Side-chain swaps in a minibinder against a Treponema dehydratase

A tryptophan sits on a helix of 3-hydroxylacyl-ACP dehydratase from Treponema primitia, in a site that also includes strands and loops bearing both oily and charged side chains. This enzyme is the target of an 84-residue minibinder. All structures and outcomes here are computed, and real binding may differ.

Target sequence: MIGGNIERDELLTLLPHKGKMFLLSRILAYDTSKRTLRAEYDITRDCLFYDPELGGVPAWVSFEFMAQSISSLSGLVSRERGEPPKLGCILSVSNMEIKRPLLKAGTTVCIDVNKDCMVEGVFSFDCTVSLDGTEAVAAKLMVMDVDDLSIFTKGA

Starting binder: FYYVLSFNSVDSSKEKSSDKRKLAEALLLNVFFRPLVDEKDLSDEQLRRLARFALKLAKKIESGEMDFEEAARELREFFAEVVQ

This is the structural model for those sequences.
Amino acid sequence: MIGGNIERDELLTLLPHKGKMFLLSRILAYDTSKRTLRAEYDITRDCLFYDPELGGVPAWVSFEFMAQSISSLSGLVSRERGEPPKLGCILSVSNMEIKRPLLKAGTTVCIDVNKDCMVEGVFSFDCTVSLDGTEAVAAKLMVMDVDDLSIFTKGA
Amino acid sequence: FYYVLSFNSVDSSKEKSSDKRKLAEALLLNVFFRPLVDEKDLSDEQLRRLARFALKLAKKIESGEMDFEEAARELREFFAEVVQ
């Protein structure tokens, strides 16, 4: 299914939980068959990871934007199937390149996540974060759905 | 949403110190900070305090002052203090 233009209120319904750490502002476009998604995040002084000494958000936070974009795409796939949202797990972040170290306040960044391949339930995504049409961050994320997070939250 | 990051550096000679700091910050925020935050109904002030502390710990990992397991322990202890 191809679609887009999901505002924040609907976007929050796609997630398995509604933590205050969900950052994405909206979804612009998605394709659940190809497993691609484009999202936006508005950089303001109220952002959770805003650094007032830098005047923006440090670009390394971008892997979180990428992860949340993949989670949103997974939620759209689940909704298409009439299933509840699934919890996700990032197995690795690799080849992370930061071309712009700062995401300046007053701008909106664009996040693109595109499935590269899937093997035995593990998805590989090529991800970018762009500022003013110029790539600022790129990374490859390997992810999978999980049924239960108790082994991660109680493992201490 | 919950994270498990790979710490297996296959070729650390390809990673620059700046990249290692960014990975350490990501690991702190996603492996240990995010699960703690998602389990509690925290105020915006509490969230900001935890985020600032995690960023500080990431700088210590990069400098070699602290390793990842030590930083994770410090973050869990600080979280318990913040939510009391």
């Amino acid at each position: 299914m191809i679609g887009g233009n999901i505002e924040r209120d609907e976007l929050l319904t796609l997630l398995p939980h509604k933590g205050k750490m969900f950052l994405l502002s909206r979804i612009l476009a998605y394709d659940t068959s190809k497993r691609t998604l484009r999202a936006e995040y508005d950089i303001t002084r109220d952002c959770l990871f805003y650094d007032p000494e830098l005047g923006g958000v440090p670009a390394w936070v971008s892997f979180e934007f990428m992860a949340q974009s993949i989670s949103s795409l997974s939620g759209l796939v689940s909704r298409e199937r009439g299933e509840p949202p699934k919890l996700g797990c990032i197995l690795s972040v690799s080849n992370m390149e930061i071309k712009r170290p700062l995401l300046k306040a007053g701008t909106t960044v664009c996040i693109d996540v595109n499935k590269d391949c899937m093997v035995e339930g593990v998805f590989s995504f090529d991800c970018t974060v762009s500022l003013d049409g110029t790539e600022a961050v790129a990374a490859k994320l390997m992810v999978m759905d999980v049924d239960d997070l108790s082994i991660f939250t109680k493992g201490a | 949403f919950y994270y498990v990051l790979s710490f297996n550096s296959v070729d650390s000679s390809k990673e620059k110190s700046s990249d290692k700091r960014k990975l350490a910050e990501a690991l702190l925020l996603n492996v240990f900070f995010r699960p703690l935050v998602d389990e509690k109904d925290l105020s915006d002030e509490q969230l900001r305090r935890l985020a600032r502390f995690a960023l500080k710990l990431a700088k210590k990992i990069e400098s070699g002052e602290m390793d990842f397991e030590e930083a994770a322990r410090e973050l869990r202890e600080f979280f318990a203090e913040v939510v009391q």

Each step modifies the best design so far, called the parent sequence, and is compared with it.

Step 1 is S43T, in a binder loop, and its predicted effect on binding is a probable improvement. The starting design cannot be placed reliably on the target, whereas the variant can, with T43 grazing target K20. Threonine keeps the hydroxyl and adds a methyl, but so faint a contact does not explain the gain. The swap is kept.

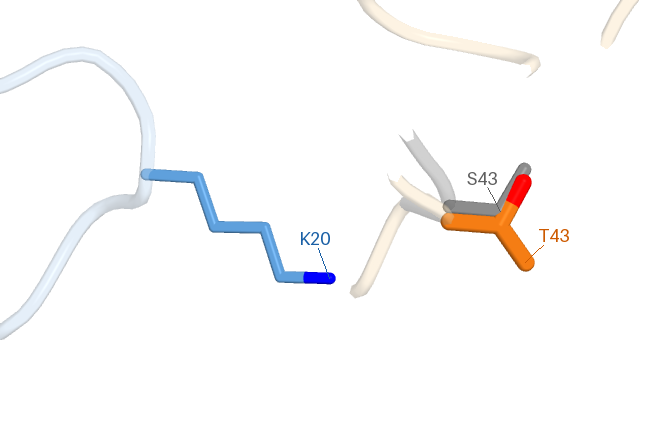
S43T beside target K20, with the old side chain in gray, the new one in orange and the target residue in blue. Here and below, any dashes link polar atoms that lie close in one sampled model; some don't hold up in repeat predictions, and the text doesn't count them.

Step 2 brings F1W and D41E, after which predicted binding is tentatively improved. At the binder's N-terminus, F1 lies against target S71 and G88, while the larger W1 only brushes target L149. Binder loop position 41 makes no lasting contact with either acid. The contacts leave the gain unexplained, and both swaps carry forward.

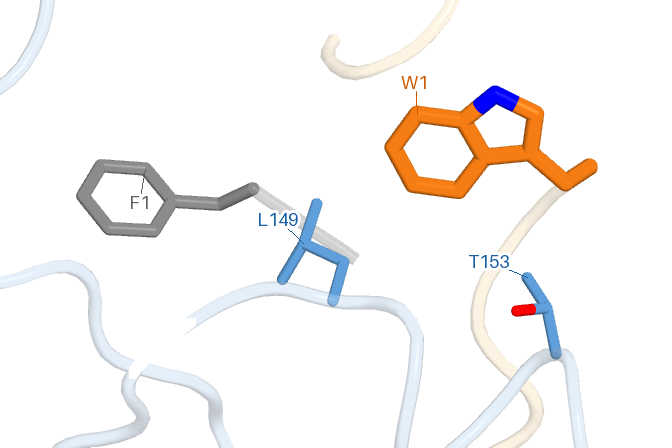
F1W with target L149 and T153, the old binder overlaid on the new pose.

In step 3, with N30L and K60R in place, the binder is predicted to outbind the parent sequence. In binder helix 1, polar N30 against target F63 becomes a leucine against target F49 and W60, plausibly a better partner for aromatic rings. Position 60, in binder helix 2, has no steady contact before or after. The pose also shifts: binder W1 gains target I70, C89 and I90, while binder Y3 leaves target L149 and F152 and binder K22 leaves target I98. Neither swap is tested alone, and both are kept.

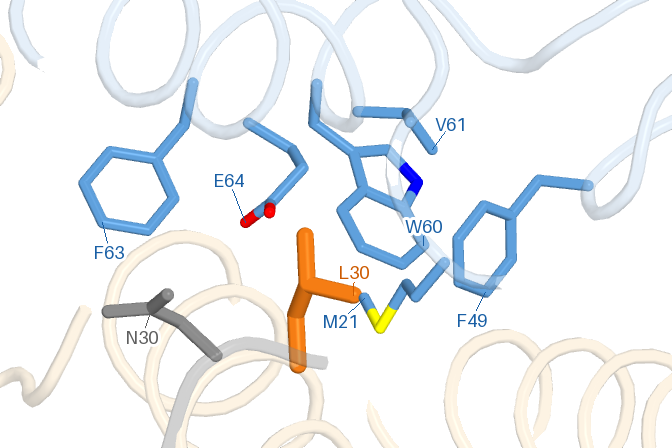
N30L among target F49, W60 and F63, the old binder overlaid on the new pose.

Step 4 pairs V4N with A58V, which according to the prediction make the binder about as good as before at holding the target. Binder loop residue 4 loses target F152 but keeps its backbone hydrogen bond with target I90, a bond that needs no particular side chain. In helix 2, V58 rests on target W60 as alanine does, and binder W1 loses target C89. The parent sequence stays.

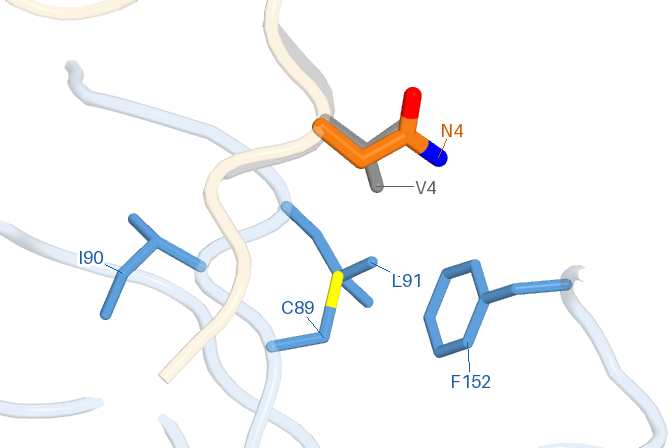
V4N near target C89, I90, L91 and F152.

Step 5 examines L27F with R48K, and the computed result is a loss in binding relative to the parent sequence. In binder helix 1, L27 spans target W60, F63 and M96, but F27 reaches only F63, perhaps because a rigid ring fits less well. In helix 2, K48 loses the arginine's hydrogen bond to the backbone of target D46. Binder W1 also loses target I70 and V143, and binder Y2 its bond to target G88. Both swaps are dropped.

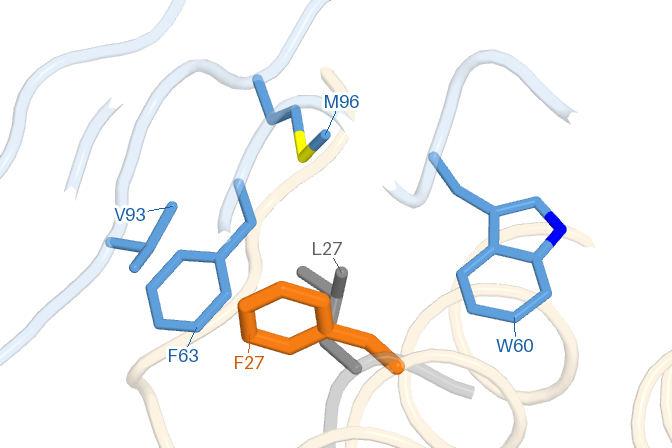
L27F among target W60, F63, V93 and M96.

Step 6 introduces L42E and A51F, which per the model probably impair recognition of the target severely. In the parent sequence, loop residue L42 grazes target K20, and A51 of helix 2 nestles against target L48 and F49. The variant has no dependable placement. A ring may not fit where a methyl does, but the new charge could also contribute. Neither swap is kept.

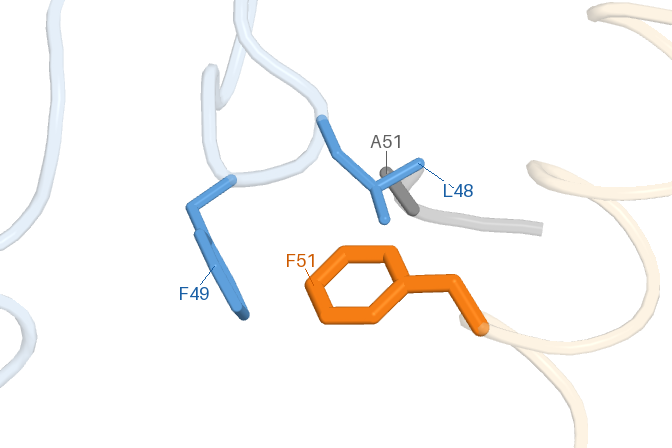
A51F beside target L48 and F49.

Step 7 combines Y2W, F33L and V37I, and the predicted effect is a probable large impairment. Binder Y2 forms backbone hydrogen bonds with target G88 and I90, whereas W2 lies on target M21 and L149 without them. In helix 1, L33 gives up the phenylalanine's contacts with target M21 and F49, and position 37 still only grazes M21. Binder W1 trades target S71, C89 and I90 for P16. Lost strand pairing and lost aromatic packing are both plausible causes, and the parent sequence stands.

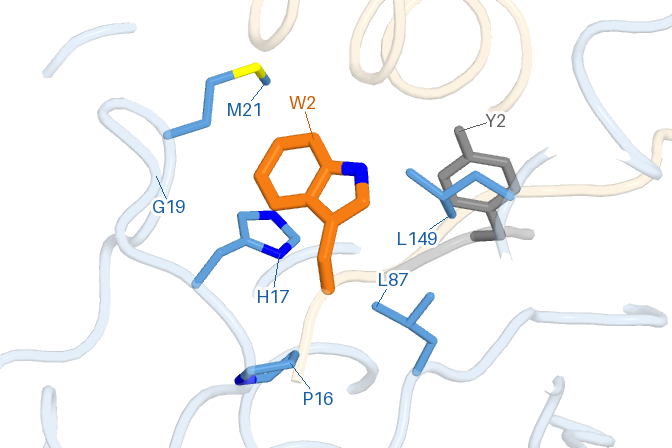
Y2W with target P16, M21, L87 and L149, the old binder overlaid on the new pose.

Step 8 brings Y2F, D11A and E41D, after which predicted binding is tentatively reduced. Binder F2 only skims target G88, C89 and I90. In the same loop, A11 keeps a backbone bond with target M96 but loses those D11 makes with V93 and N95. Binder position 41 remains out of steady contact. New contacts, including binder L23 on target W60, apparently do not offset looser pairing along the strand. The swaps are discarded.

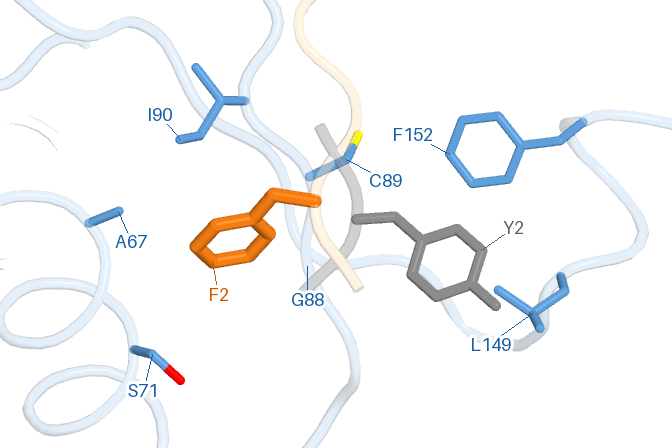
Y2F near target G88, C89, I90, L149 and F152.

In step 9, with R48L in place, the binder is predicted to fall far short of the parent sequence. Binder R48 lies against target D46 and hydrogen-bonds to its backbone. A leucine side chain cannot donate that bond and merely brushes target L48. The binder's N-terminus also rearranges, with W1 leaving target I70 and V143. Since lysine loses the bond too, arginine's reach and guanidinium group probably matter here. R48 stays.

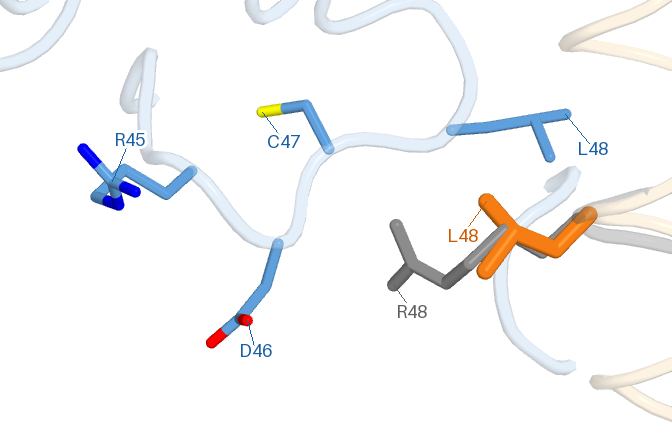
R48L beside target R45, D46, C47 and L48.

Step 10 pairs S12V with L47I, which according to the prediction make the binder much worse at holding the target. In the parent sequence, loop residue S12 hardly meets target M96, while L47 of helix 2 rests on target K20 and L48. The variant cannot be positioned with confidence. Isoleucine branches nearer the backbone and may spoil that fit, although the two swaps cannot be separated. Both are dropped.

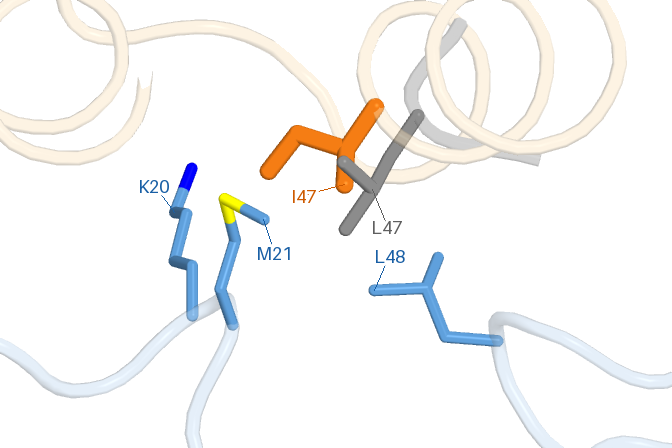
L47I near target K20, M21 and L48.

Step 11 examines Y2F alone, and the computed result is a loss in binding. Binder Y2 pairs with the backbone of target G88 and I90 and leans on target L149 and F152, whereas F2 sits only against target C89. The lost hydrogen bonds belong to the backbone, so removing the hydroxyl presumably acts indirectly, through how the loop settles in this sequence. The parent sequence is unchanged.

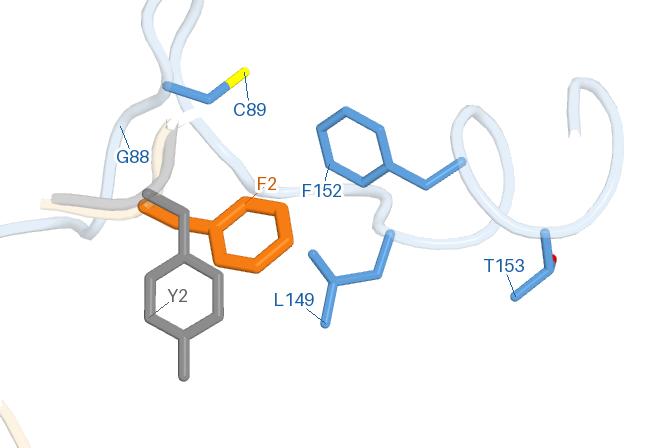
Y2F with target G88, C89, L149 and F152.

Step 12 introduces T43S and A58M, which per the model probably impair recognition greatly. Locally little changes: binder residue 43 still grazes target K20, and residue 58 still meets target W60. Farther off, binder W1 loses target C89 and I90, and binder Y2 its bond to target G88. The longer methionine may nudge the binder aside, but T43S also undoes an earlier gain. Neither is kept.

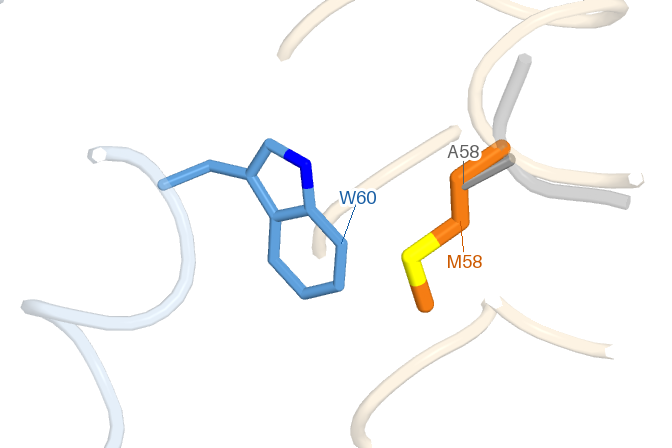
A58M beside target W60.

Step 13 combines Y2F, A26I and K59R, and the predicted effect is a probable improvement. Here binder F2 keeps the backbone bonds with target G88 and I90, though it leaves L149 and F152. In helix 1, I26 offers target W60 more hydrocarbon than alanine does. In helix 2, R59 preserves the salt bridges with target D51 and E53 and also lies against E53. Because Y2F alone is unfavorable, the gain likely depends on one or both of its companions. All three carry forward.

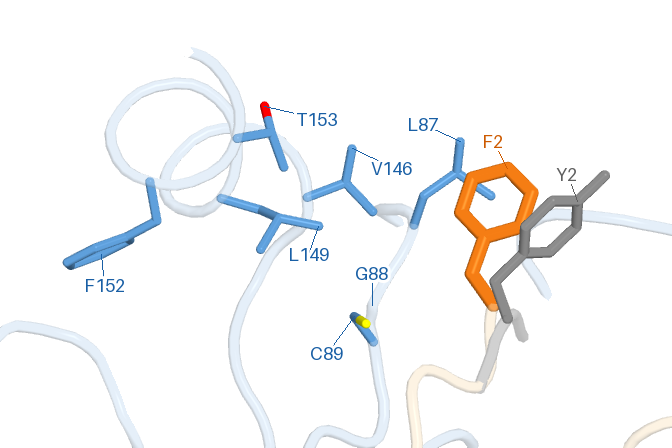
Y2F among target L87, G88, C89, L149 and F152.

Step 14 brings V4T, R52V and R59N, after which predicted binding appears sharply reduced. In the parent sequence, V4 contacts target C89 and I90, R52 of helix 2 lies on target P52, and R59 pairs with target D51 and E53. No reliable arrangement emerges for the variant. Removing positive charge beside an acidic target loop is a plausible cause, though V4T may share the blame. The swaps are discarded.

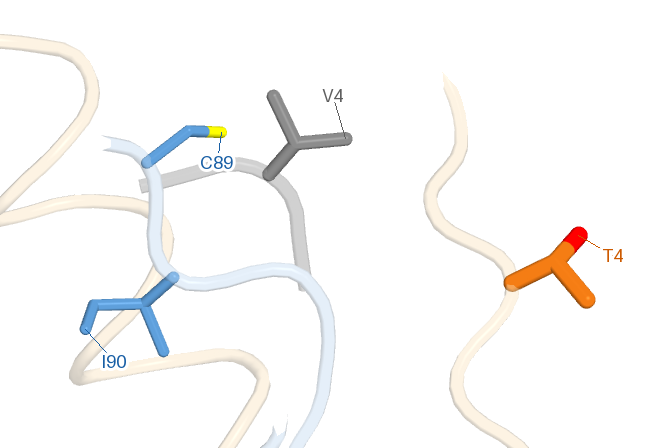
V4T near target C89 and I90, the variant overlaid on the earlier design's pose.

In step 15, with V4E and R34E in place, the binder is predicted to underperform the parent sequence by a wide margin. Binder E4 loses both the packing against target C89 and the backbone bond with I90. In helix 1, E34 still touches target M21, but the salt bridge with target E64 gives way to neighboring negative charges, which should repel. Either change could be costly, and neither is kept.

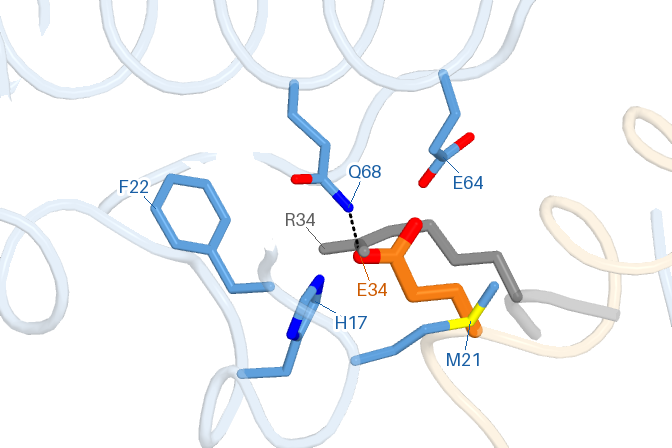
R34E with target M21, E64 and Q68, the old binder overlaid on the new pose.

Step 16 combines V4P, V10S and E69D, which according to the prediction make the binder far worse at holding the target. Binder P4 only skims target I90, without valine's backbone bond or its contact with target C89. Proline lacks an amide hydrogen and constrains the chain, so it may disrupt strand pairing, though it is not tested alone. Binder loop residue S10 newly grazes target N95, and position 69 in helix 3 makes no steady contact either way. The parent sequence stays.

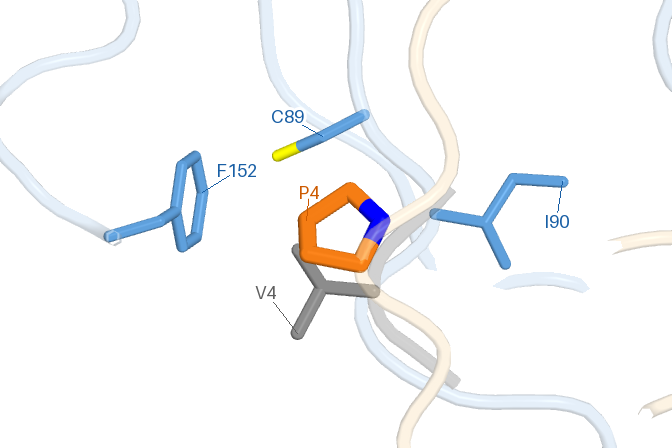
V4P near target C89, I90 and F152.

The best design overall comes from step 13. It carries F1W, Y2F, A26I, N30L, D41E, S43T, K59R and K60R, has a confidently modelled interface, and is predicted to be far better than the start.

Final binder: WFYVLSFNSVDSSKEKSSDKRKLAEILLLLVFFRPLVDEKELTDEQLRRLARFALKLARRIESGEMDFEEAARELREFFAEVVQ

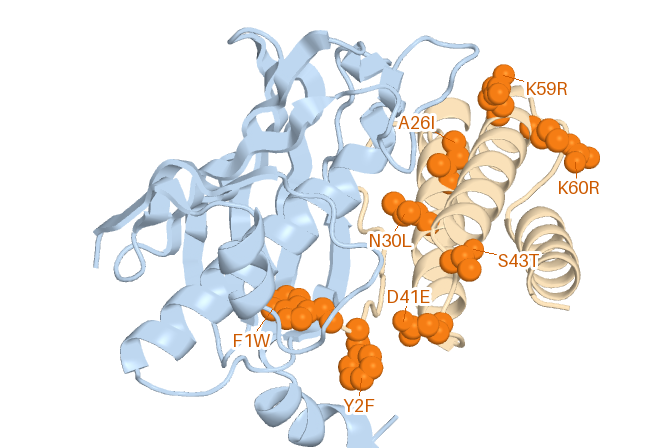
The final complex, with the target in pale blue, the binder in pale orange and side chains that differ from the start as orange spheres.

The predictions favor a binder whose N-terminal stretch pairs with target G88 and I90 through the backbone of positions 2 and 4. Beside these, a large aromatic at binder position 1 fits among target P16, I70, C89, I90 and V143 and hydrogen-bonds to S71. Position 2 takes tyrosine or, depending on the other swaps, phenylalanine.

They also favor hydrophobic cover for target F49, W60 and F63, supplied by aliphatic I26, L27, L30, V31 and L55, aromatic Y3 and F33, and small A51 and A58 on the binder, with its L47 against target L48. Arginines serve the polar parts of the site: binder R34 meets target E64, R48 the backbone of target D46, and R59 target D51 and E53.

The clearest thing to avoid is leucine in place of binder R48. Evidence from combined swaps also argues against bulky side chains at binder positions 51 and 58, tryptophan at 2, phenylalanine at 27, isoleucine at 47, proline or glutamate at 4, and an acid facing target E64.